# An antibody Fv against an acidic bacterial carrier domain

A lone phenylalanine marked the site on this bacterial carrier domain-containing protein. It sat at the end of a helix, in a patch where leucines and isoleucines mingled with aspartates and glutamates.

Target: MTEQEIRQILLDALENLFEIDVSQVSGSTHLYEDLEIDSIDAIDLIDHIKRQTGHKLQAEDFRAVRTIDDVVAAVLNKAEQV

Starting Fv: VH: QVQLQESGPGLVKPSETLSLTCTVSGFSVLYGRLHWVRQAPGKGLEWLGVIISRRGSFYNTPFTSRLTISVDTSKNQFSLKLSSVTAADTAVYYCARGVKKYIRHWGQGTLVTVSS VL: EIVLTQSPDFQSVTPKEKVTITCRASQSVGNNLHWYQQKPDQSPKLLIKHASTLLSGIPSRFSGSGSGTDFTLTINSLEAEDAATYYCQQGESLLYTFGQGTKLEIK

A model of the two together, with the target as the first chain:
Amino acid sequence: MTEQEIRQILLDALENLFEIDVSQVSGSTHLYEDLEIDSIDAIDLIDHIKRQTGHKLQAEDFRAVRTIDDVVAAVLNKAEQV
Amino acid sequence: QVQLQESGPGLVKPSETLSLTCTVSGFSVLYGRLHWVRQAPGKGLEWLGVIISRRGSFYNTPFTSRLTISVDTSKNQFSLKLSSVTAADTAVYYCARGVKKYIRHWGQGTLVTVSS
Amino acid sequence: EIVLTQSPDFQSVTPKEKVTITCRASQSVGNNLHWYQQKPDQSPKLLIKHASTLLSGIPSRFSGSGSGTDFTLTINSLEAEDAATYYCQQGESLLYTFGQGTKLEIK
């Protein structure tokens, strides 16, 4: 699974779960501060990505995540461990 | 796109259980926040409760002993059960999908009348 | 429980006039205050989220302002199709509440 594929899954999730206008989302966009999602929403996001990718993603894999790039990197790192 | 549709009996006898199902399309009930809201004839909106994936159900205080909201992921549905109903429970019942902290998508509503 | 009190309960208005509806919360809700429009025999429709963010497809004559406890919905130059009942809703608590509603009618 490529970085581009993971990024697209994330952008689709942001749009479908939270109605975020992804045309204004960049790799440096902050999840909580810029997208106005909360910790409950973040759990939904992680669970959605887990189901779309088939990887064993857990909340602790995303504890230090702040930006879109951080999410993509965390997912990519977990995908390479399979 | 996202659509919600209420179904269930339109007439319920006093003291029985009101049971409604919401069928969801365009969105998975595995995610997000799934609400029930009602409106008595000529009255305002009354929030009943929510089920939040991986967090559980949260009910408006007057309903905590009578209300159950549950999810059937295999059918992409969620449901309402309200026990021990009276005439005061006569209302239009809406199922709804929340986004973040607001309610974004509403069903068309179904009238439930509590009468002998 | 966070109580939302709308004012007025009812208003009869002339087309083209400016309409102001207020919503006061019993405690701070930050910007987690949202506005809905409900026309007769219809489901509610979200107009404004997070106090001031207008939903796509909602006419620009609608606007919202405020934060904390005091919020305002404004309709600049009322149109006939704006006759409806308007509700505020807070989402600061997991236990949502609605205001009692404000009914607008055309004179």

All structures and outcomes here were computed, and remain plausible but untested predictions. Binder residues carry HC (heavy chain) or LC (light chain), and unprefixed residues belong to the target. Numbering is sequential along each chain. The template was the best design at the time.

## Mutant 1

Upon mutating LC H to R at position 50 and L to Q at position 94, the complex was predicted to form less readily. LC R50 turned a glancing contact with E36 into a salt bridge, while LC Q94 lost the leucine's faint touch on I40. These contacts did not readily explain the decline.

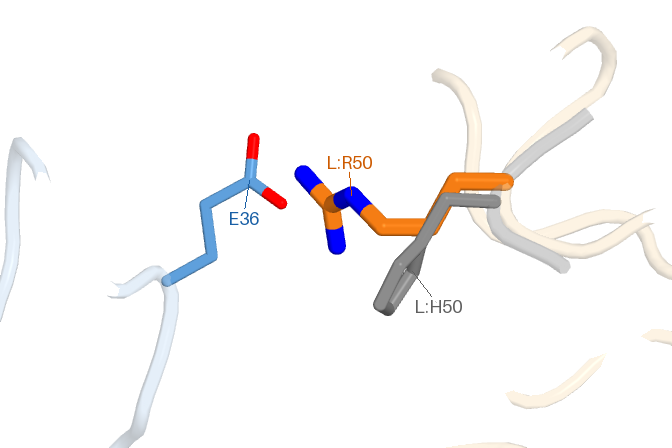
LC H to R at position 50 near E36, with the old side chain gray, the new orange and the target's residues blue. Throughout, dashed lines are the polar contacts of just the one model drawn; the discussion ignores those that don't recur across predictions.

## Mutant 2

With HC L to D at position 30 and R to L at position 97, the predicted grip was far worse. HC L30 had only grazed R51, but HC R97 had hydrogen-bonded to the L17 backbone, which a leucine side chain cannot do. Perhaps for that reason, the mutant could not be placed reliably.

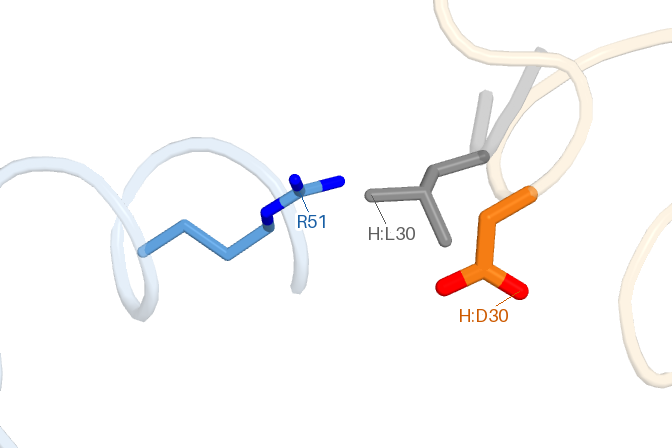
HC L to D at position 30, with R51.

## Mutant 3

When HC Y to F at position 31, R to S at position 33 and R to K at position 97 were modeled, the complex was greatly destabilized. No dependable arrangement emerged. Serine could not replace the salt bridges from HC R33 to D38 and D41, a likely cost, though HC Y31's packing and HC R97's backbone bond were also at stake.

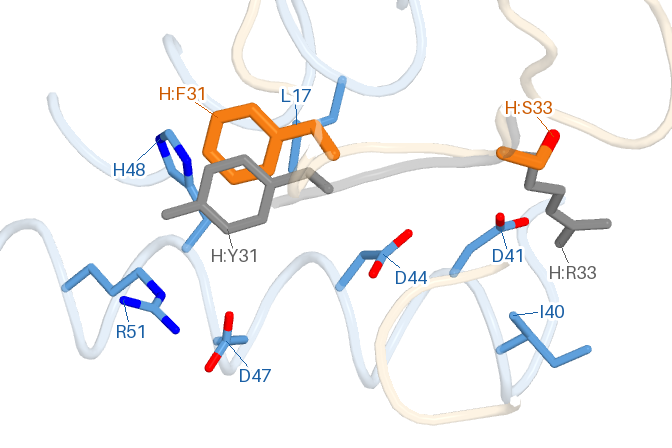
HC Y to F at position 31 and R to S at position 33, laid onto the template's pose near I40, D41 and D47.

## Mutant 4

HC F to A at position 27, Y to G at position 31 and G to S at position 32 rendered the Fv a far less potent binder in the prediction. Its placement became uncertain. HC F27 had brushed N16 and L17, and HC Y31 had lain against L17, D47, H48 and R51. Both rings went, and serine may have crowded the backbone bond from HC G32 to D44.

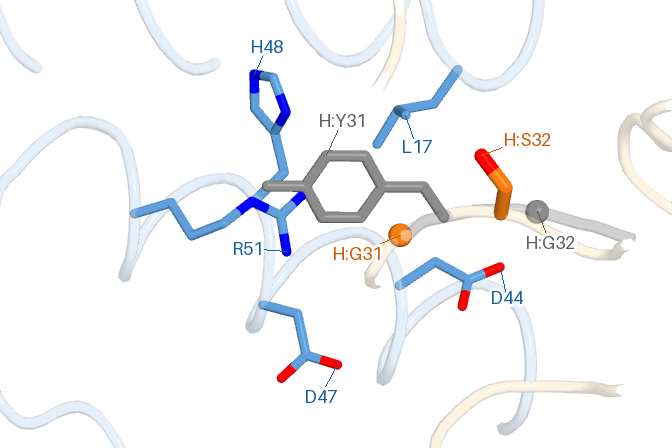
HC Y to G at position 31 and G to S at position 32, with L17, D44 and R51.

## Mutant 5

HC R to L at position 97 plus LC L to S at position 94, against the template: a large predicted advantage to the template. Again no convincing complex formed. LC L94 had scarcely reached I40, so suspicion fell on losing HC R97's bond to L17, as in mutant 2, although that mutation was never tested alone.

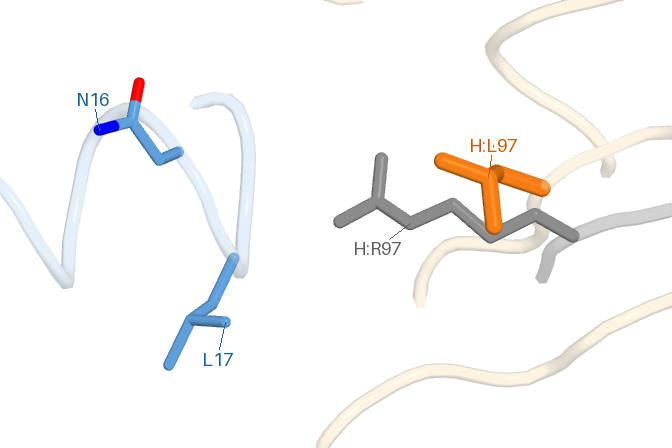
HC R to L at position 97, with N16 and L17.

## Mutant 6

Upon mutating HC R to K at position 33, HC R to I at position 54 and LC N to Y at position 32, the modeled complex formed less readily. HC K33 kept both salt bridges but left I40, and LC Y32 made no lasting contact. HC I54 still met I43 but gave up the bridge to D47, plausibly the greater loss.

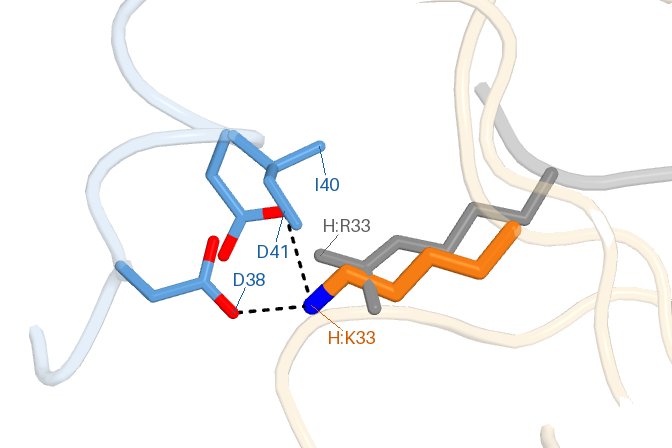
HC R to K at position 33, with D38, I40 and D41.

## Mutant 7

With HC Y to W at position 31, V to Q at position 99 and K to R at position 100, the computed grip was far worse. The geometry was too uncertain to read. Tryptophan may have been too bulky for the tyrosine's place, or glutamine too polar for the valine's seat on F18.

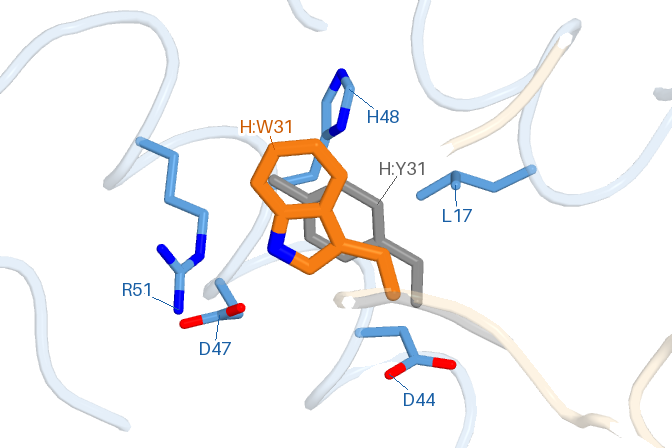
HC Y to W at position 31, laid onto the template's pose near L17, D47, H48 and R51.

## Mutant 8

When HC I to Y at position 52 and K to R at position 100 were modeled, the complex was stabilized, and this became the template. HC Y52 stayed on I40. HC K100 had bonded to the L35 backbone and leaned on E36. The arginine bonded to both the F18 and L35 backbones and lay against F18 and I37, as suits a flat group with several donors. HC R55 also gained I43, and HC Y102 a hydrogen bond to E19.

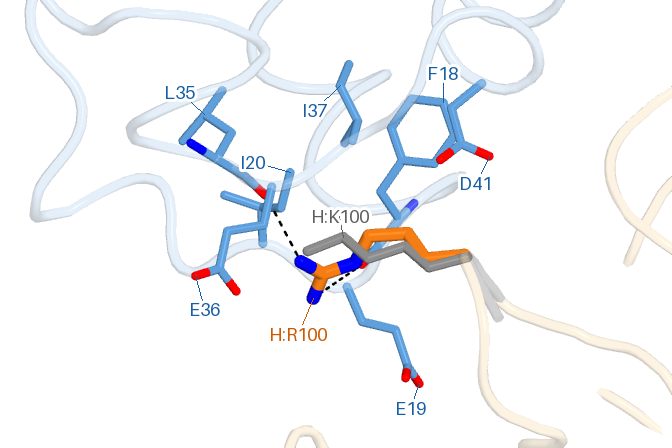
HC K to R at position 100, with F18, L35 and I37.

## Mutant 9

HC L to E at position 30, HC R to K at position 33 and LC N to K at position 31 made for a more potent predicted binder, and were kept. HC E30 formed a salt bridge with R51, which leucine had merely skimmed, and may have supplied the gain. HC K33 preserved the bridges to D38 and D41, while LC K31 held no steady contact.

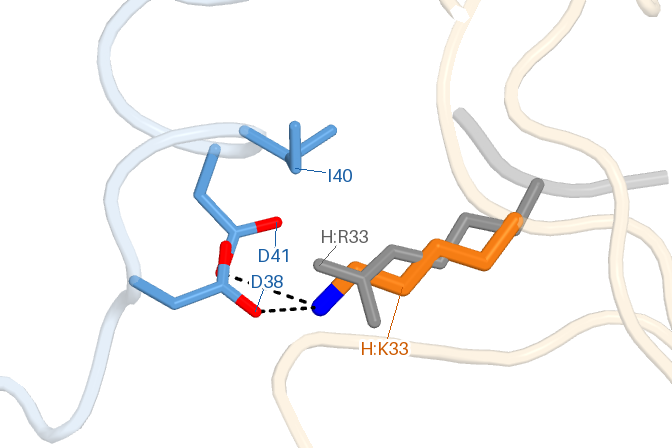
HC R to K at position 33, beside D38, I40 and D41.

## Mutant 10

HC R to K at position 104 plus LC L to P at position 95, against the template: predicted advantage to the mutant, which replaced it. HC K104 kept the bridge to E19 with less packing, and LC P95 stayed off the target. HC R97 now bridged E19 too, and HC K101 settled against E36. Those gains perhaps outweighed losing HC E30's bridge and HC Y31's packing on L17 and H48.

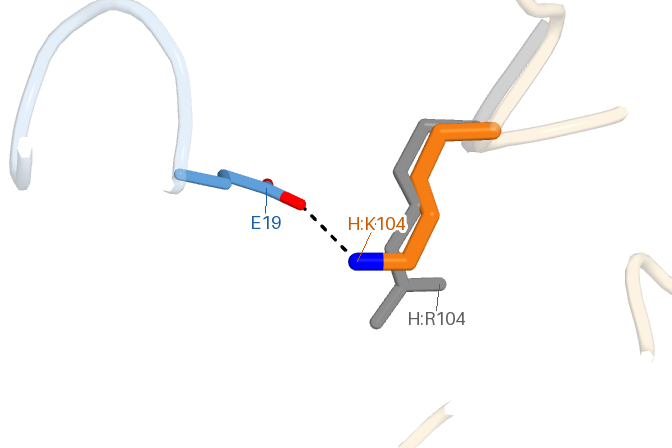
HC R to K at position 104, with E19.

## Mutant 11

Upon mutating HC K to P at position 101, HC Y to V at position 102 and LC L to M at position 55, the complex was predicted to form far less readily. Proline removed the salt bridge to E36 and may have distorted the loop. HC V102 lost light contacts with F18 and E19, and LC M55 made none. LC N32 also released E36, and a restored HC E30 bridge did not compensate.

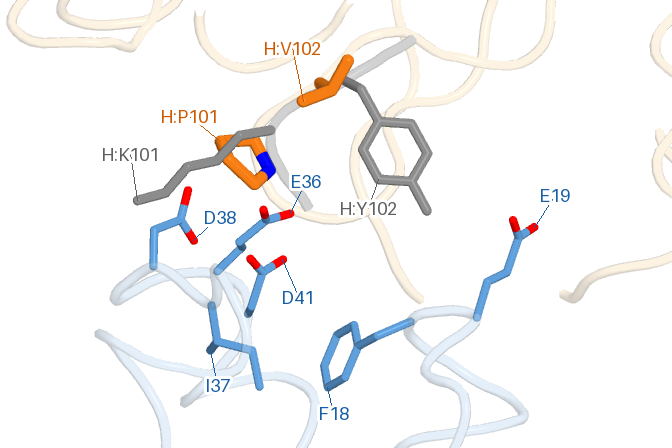
HC K to P at position 101 and Y to V at position 102, with F18, E19 and E36.

## Mutant 12

With HC Y to I at position 52 and LC K to R at position 31, the predicted grip was far worse. Isoleucine still rested on I40 and LC R31 gained a salt bridge to E36, so the contacts offered no clear reason. Taken with mutant 8, the result hinted that tyrosine covered I40 better.

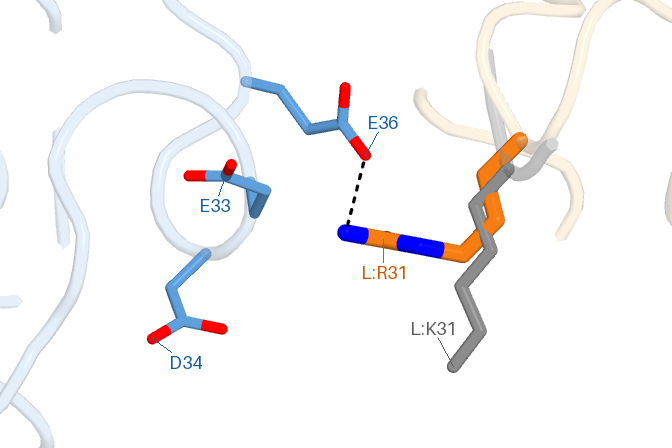
LC K to R at position 31, with E33, D34 and E36.

## Mutant 13

When HC K to V at position 101 and K to R at position 104 were modeled, the complex was strongly destabilized. The short, neutral valine lost both packing and charge pairing with E36. HC R104 held E19, but HC R97 lost its own bridge there, so either mutation could have contributed.

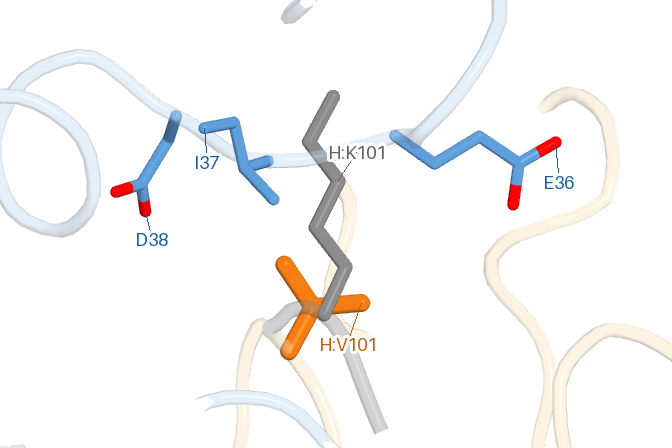
HC K to V at position 101, with E36, I37 and D38.

## Mutant 14

HC R to Q at position 100, K to R at position 101 and K to R at position 104 left a less potent predicted binder. HC Q100 kept F18 packing and bonded to the L35 and E36 backbones, but lost I20 and I37. HC R101 only grazed E36 and D38, suggesting that charge alone was insufficient there. HC R97 traded its E19 bridge for the L17 backbone.

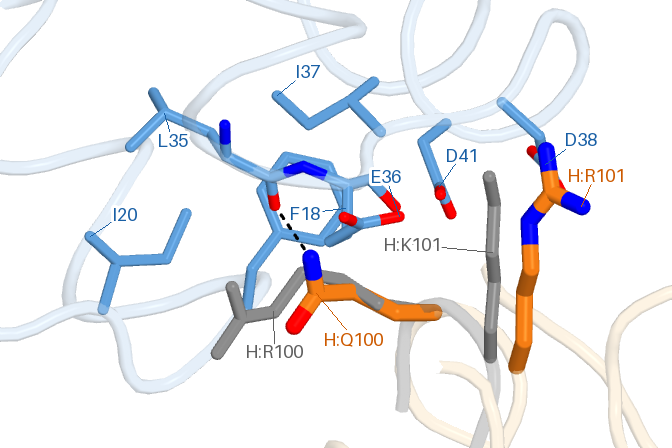
HC R to Q at position 100 and K to R at position 101, with F18, L35 and E36.

## Mutant 15

HC Y to D at position 52 plus V to Y at position 99, against the template: a large predicted advantage to the template. The mutant found no trustworthy placement. Aspartate was probably a poor partner for I40 and its acidic neighbors, and tyrosine may have overfilled the valine's space against F18 and E19.

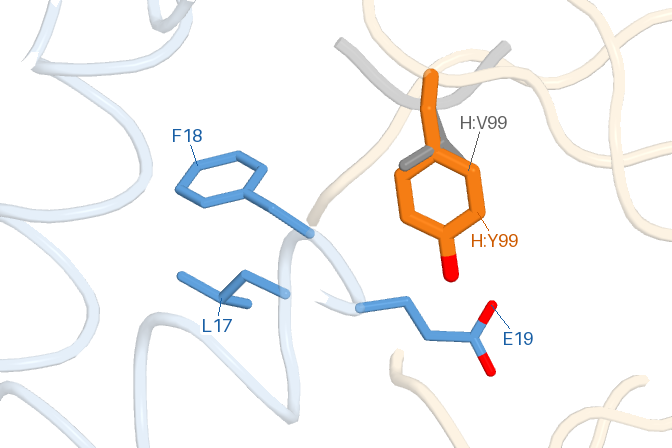
HC V to Y at position 99, with L17, F18 and E19.

## Mutant 16

Upon mutating HC L to W at position 34, S to G at position 53 and F to V at position 58, the modeled complex formed more readily, giving a new template. None of these positions steadily touched the target before or after, so the effect was presumably indirect, through loop shape. HC Y31 gained D44 and HC R97 the L17 backbone, while HC K101 lost its packing on E36 but kept the bridge.

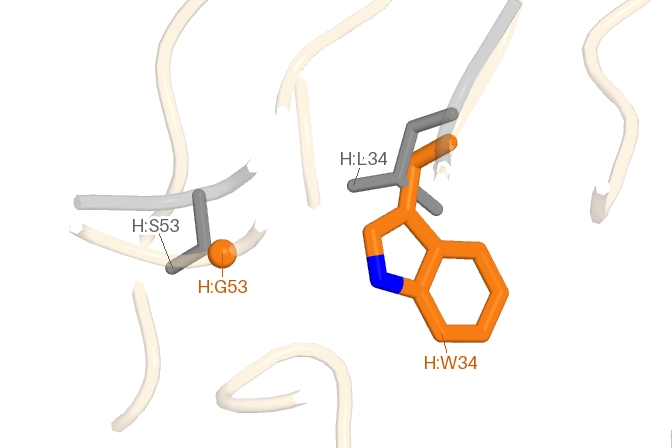
HC L to W at position 34 and S to G at position 53, with no target residue near enough to draw.

## Mutant 17

With HC W to L at position 34, HC K to E at position 101 and LC G to S at position 91, the computed grip was far worse. HC E101 replaced the bridge to E36 with a like charge, probably repelling it, while the other two residues lay off the target. LC N32 let go of E36, and HC Y31 shifted from R51 to L17 and H48.

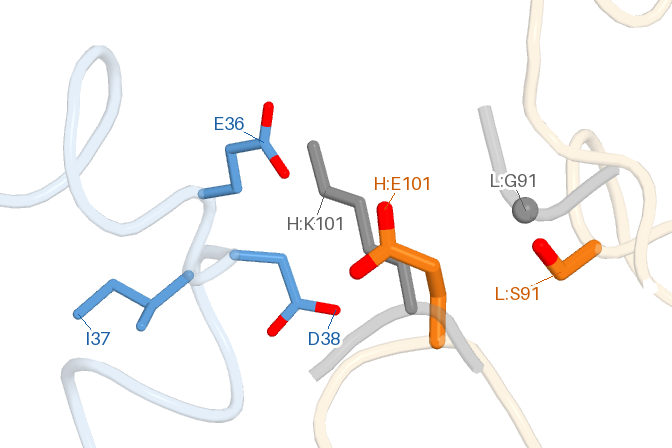
HC K to E at position 101 and LC G to S at position 91, with E36, I37 and D38.

## Mutant 18

When HC R to G at position 100 and LC K to N at position 31 were modeled, the complex was greatly destabilized. Glycine offered a backbone bond to D41 in place of the arginine's whole network around F18, I20, L35 and I37, and HC K101 lost its bridge too. Neither residue at LC position 31 engaged the target, making the glycine the likelier cause.

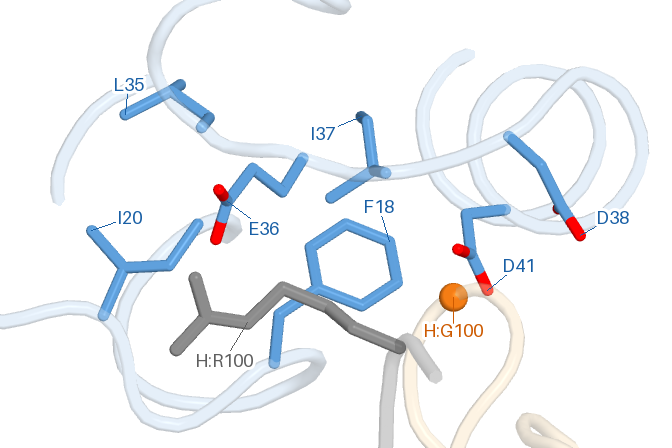
HC R to G at position 100, with F18, L35, I37 and D41.

## The final design

Mutant 16 was the best overall, with a confidently modeled interface and far better predicted binding than the start. It also carried the mutations of mutants 8, 9 and 10.

Final Fv: VH: QVQLQESGPGLVKPSETLSLTCTVSGFSVEYGKWHWVRQAPGKGLEWLGVIYGRRGSVYNTPFTSRLTISVDTSKNQFSLKLSSVTAADTAVYYCARGVRKYIKHWGQGTLVTVSS VL: EIVLTQSPDFQSVTPKEKVTITCRASQSVGKNLHWYQQKPDQSPKLLIKHASTLLSGIPSRFSGSGSGTDFTLTINSLEAEDAATYYCQQGESLPYTFGQGTKLEIK

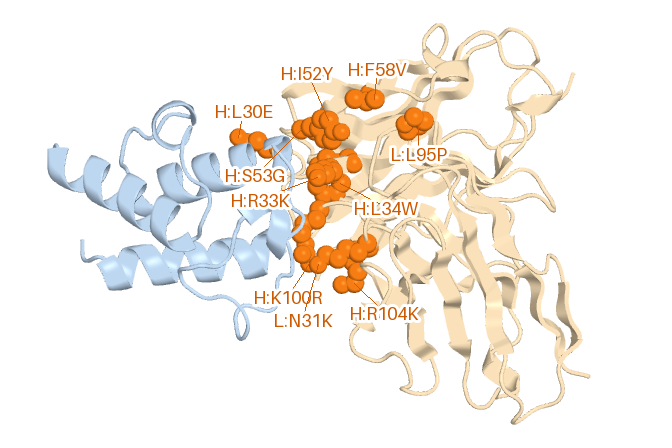
The whole final complex, target pale blue and binder pale orange, with side chains that differ from the start as orange spheres.

## What this target wanted

The predictions favored a positively charged heavy chain with closely fitted hydrophobic contacts, though mutations always came in groups and individual roles remained inferences. Arginine at HC 100 reached the F18 and L35 backbones, beside a small hydrophobic HC V99 on F18. Lysine at HC 101 paired with E36, while HC K104 and HC R97 shared E19, the latter also holding the L17 backbone.

Elsewhere they favored a basic residue at HC 33 for D38 and D41, tyrosine at HC 52 over I40, and HC Y31 and HC G32 against D44. HC R55, never mutated, bridged D44 and D47.

They disfavored removing the charge at HC 33, 97, 100 or 101, placing acids at HC 52 or 101, and putting larger or polar residues at HC 99. Extra charge pairs were no guarantee: both mutants that gave the light chain a salt bridge to E36 were predicted to bind worse.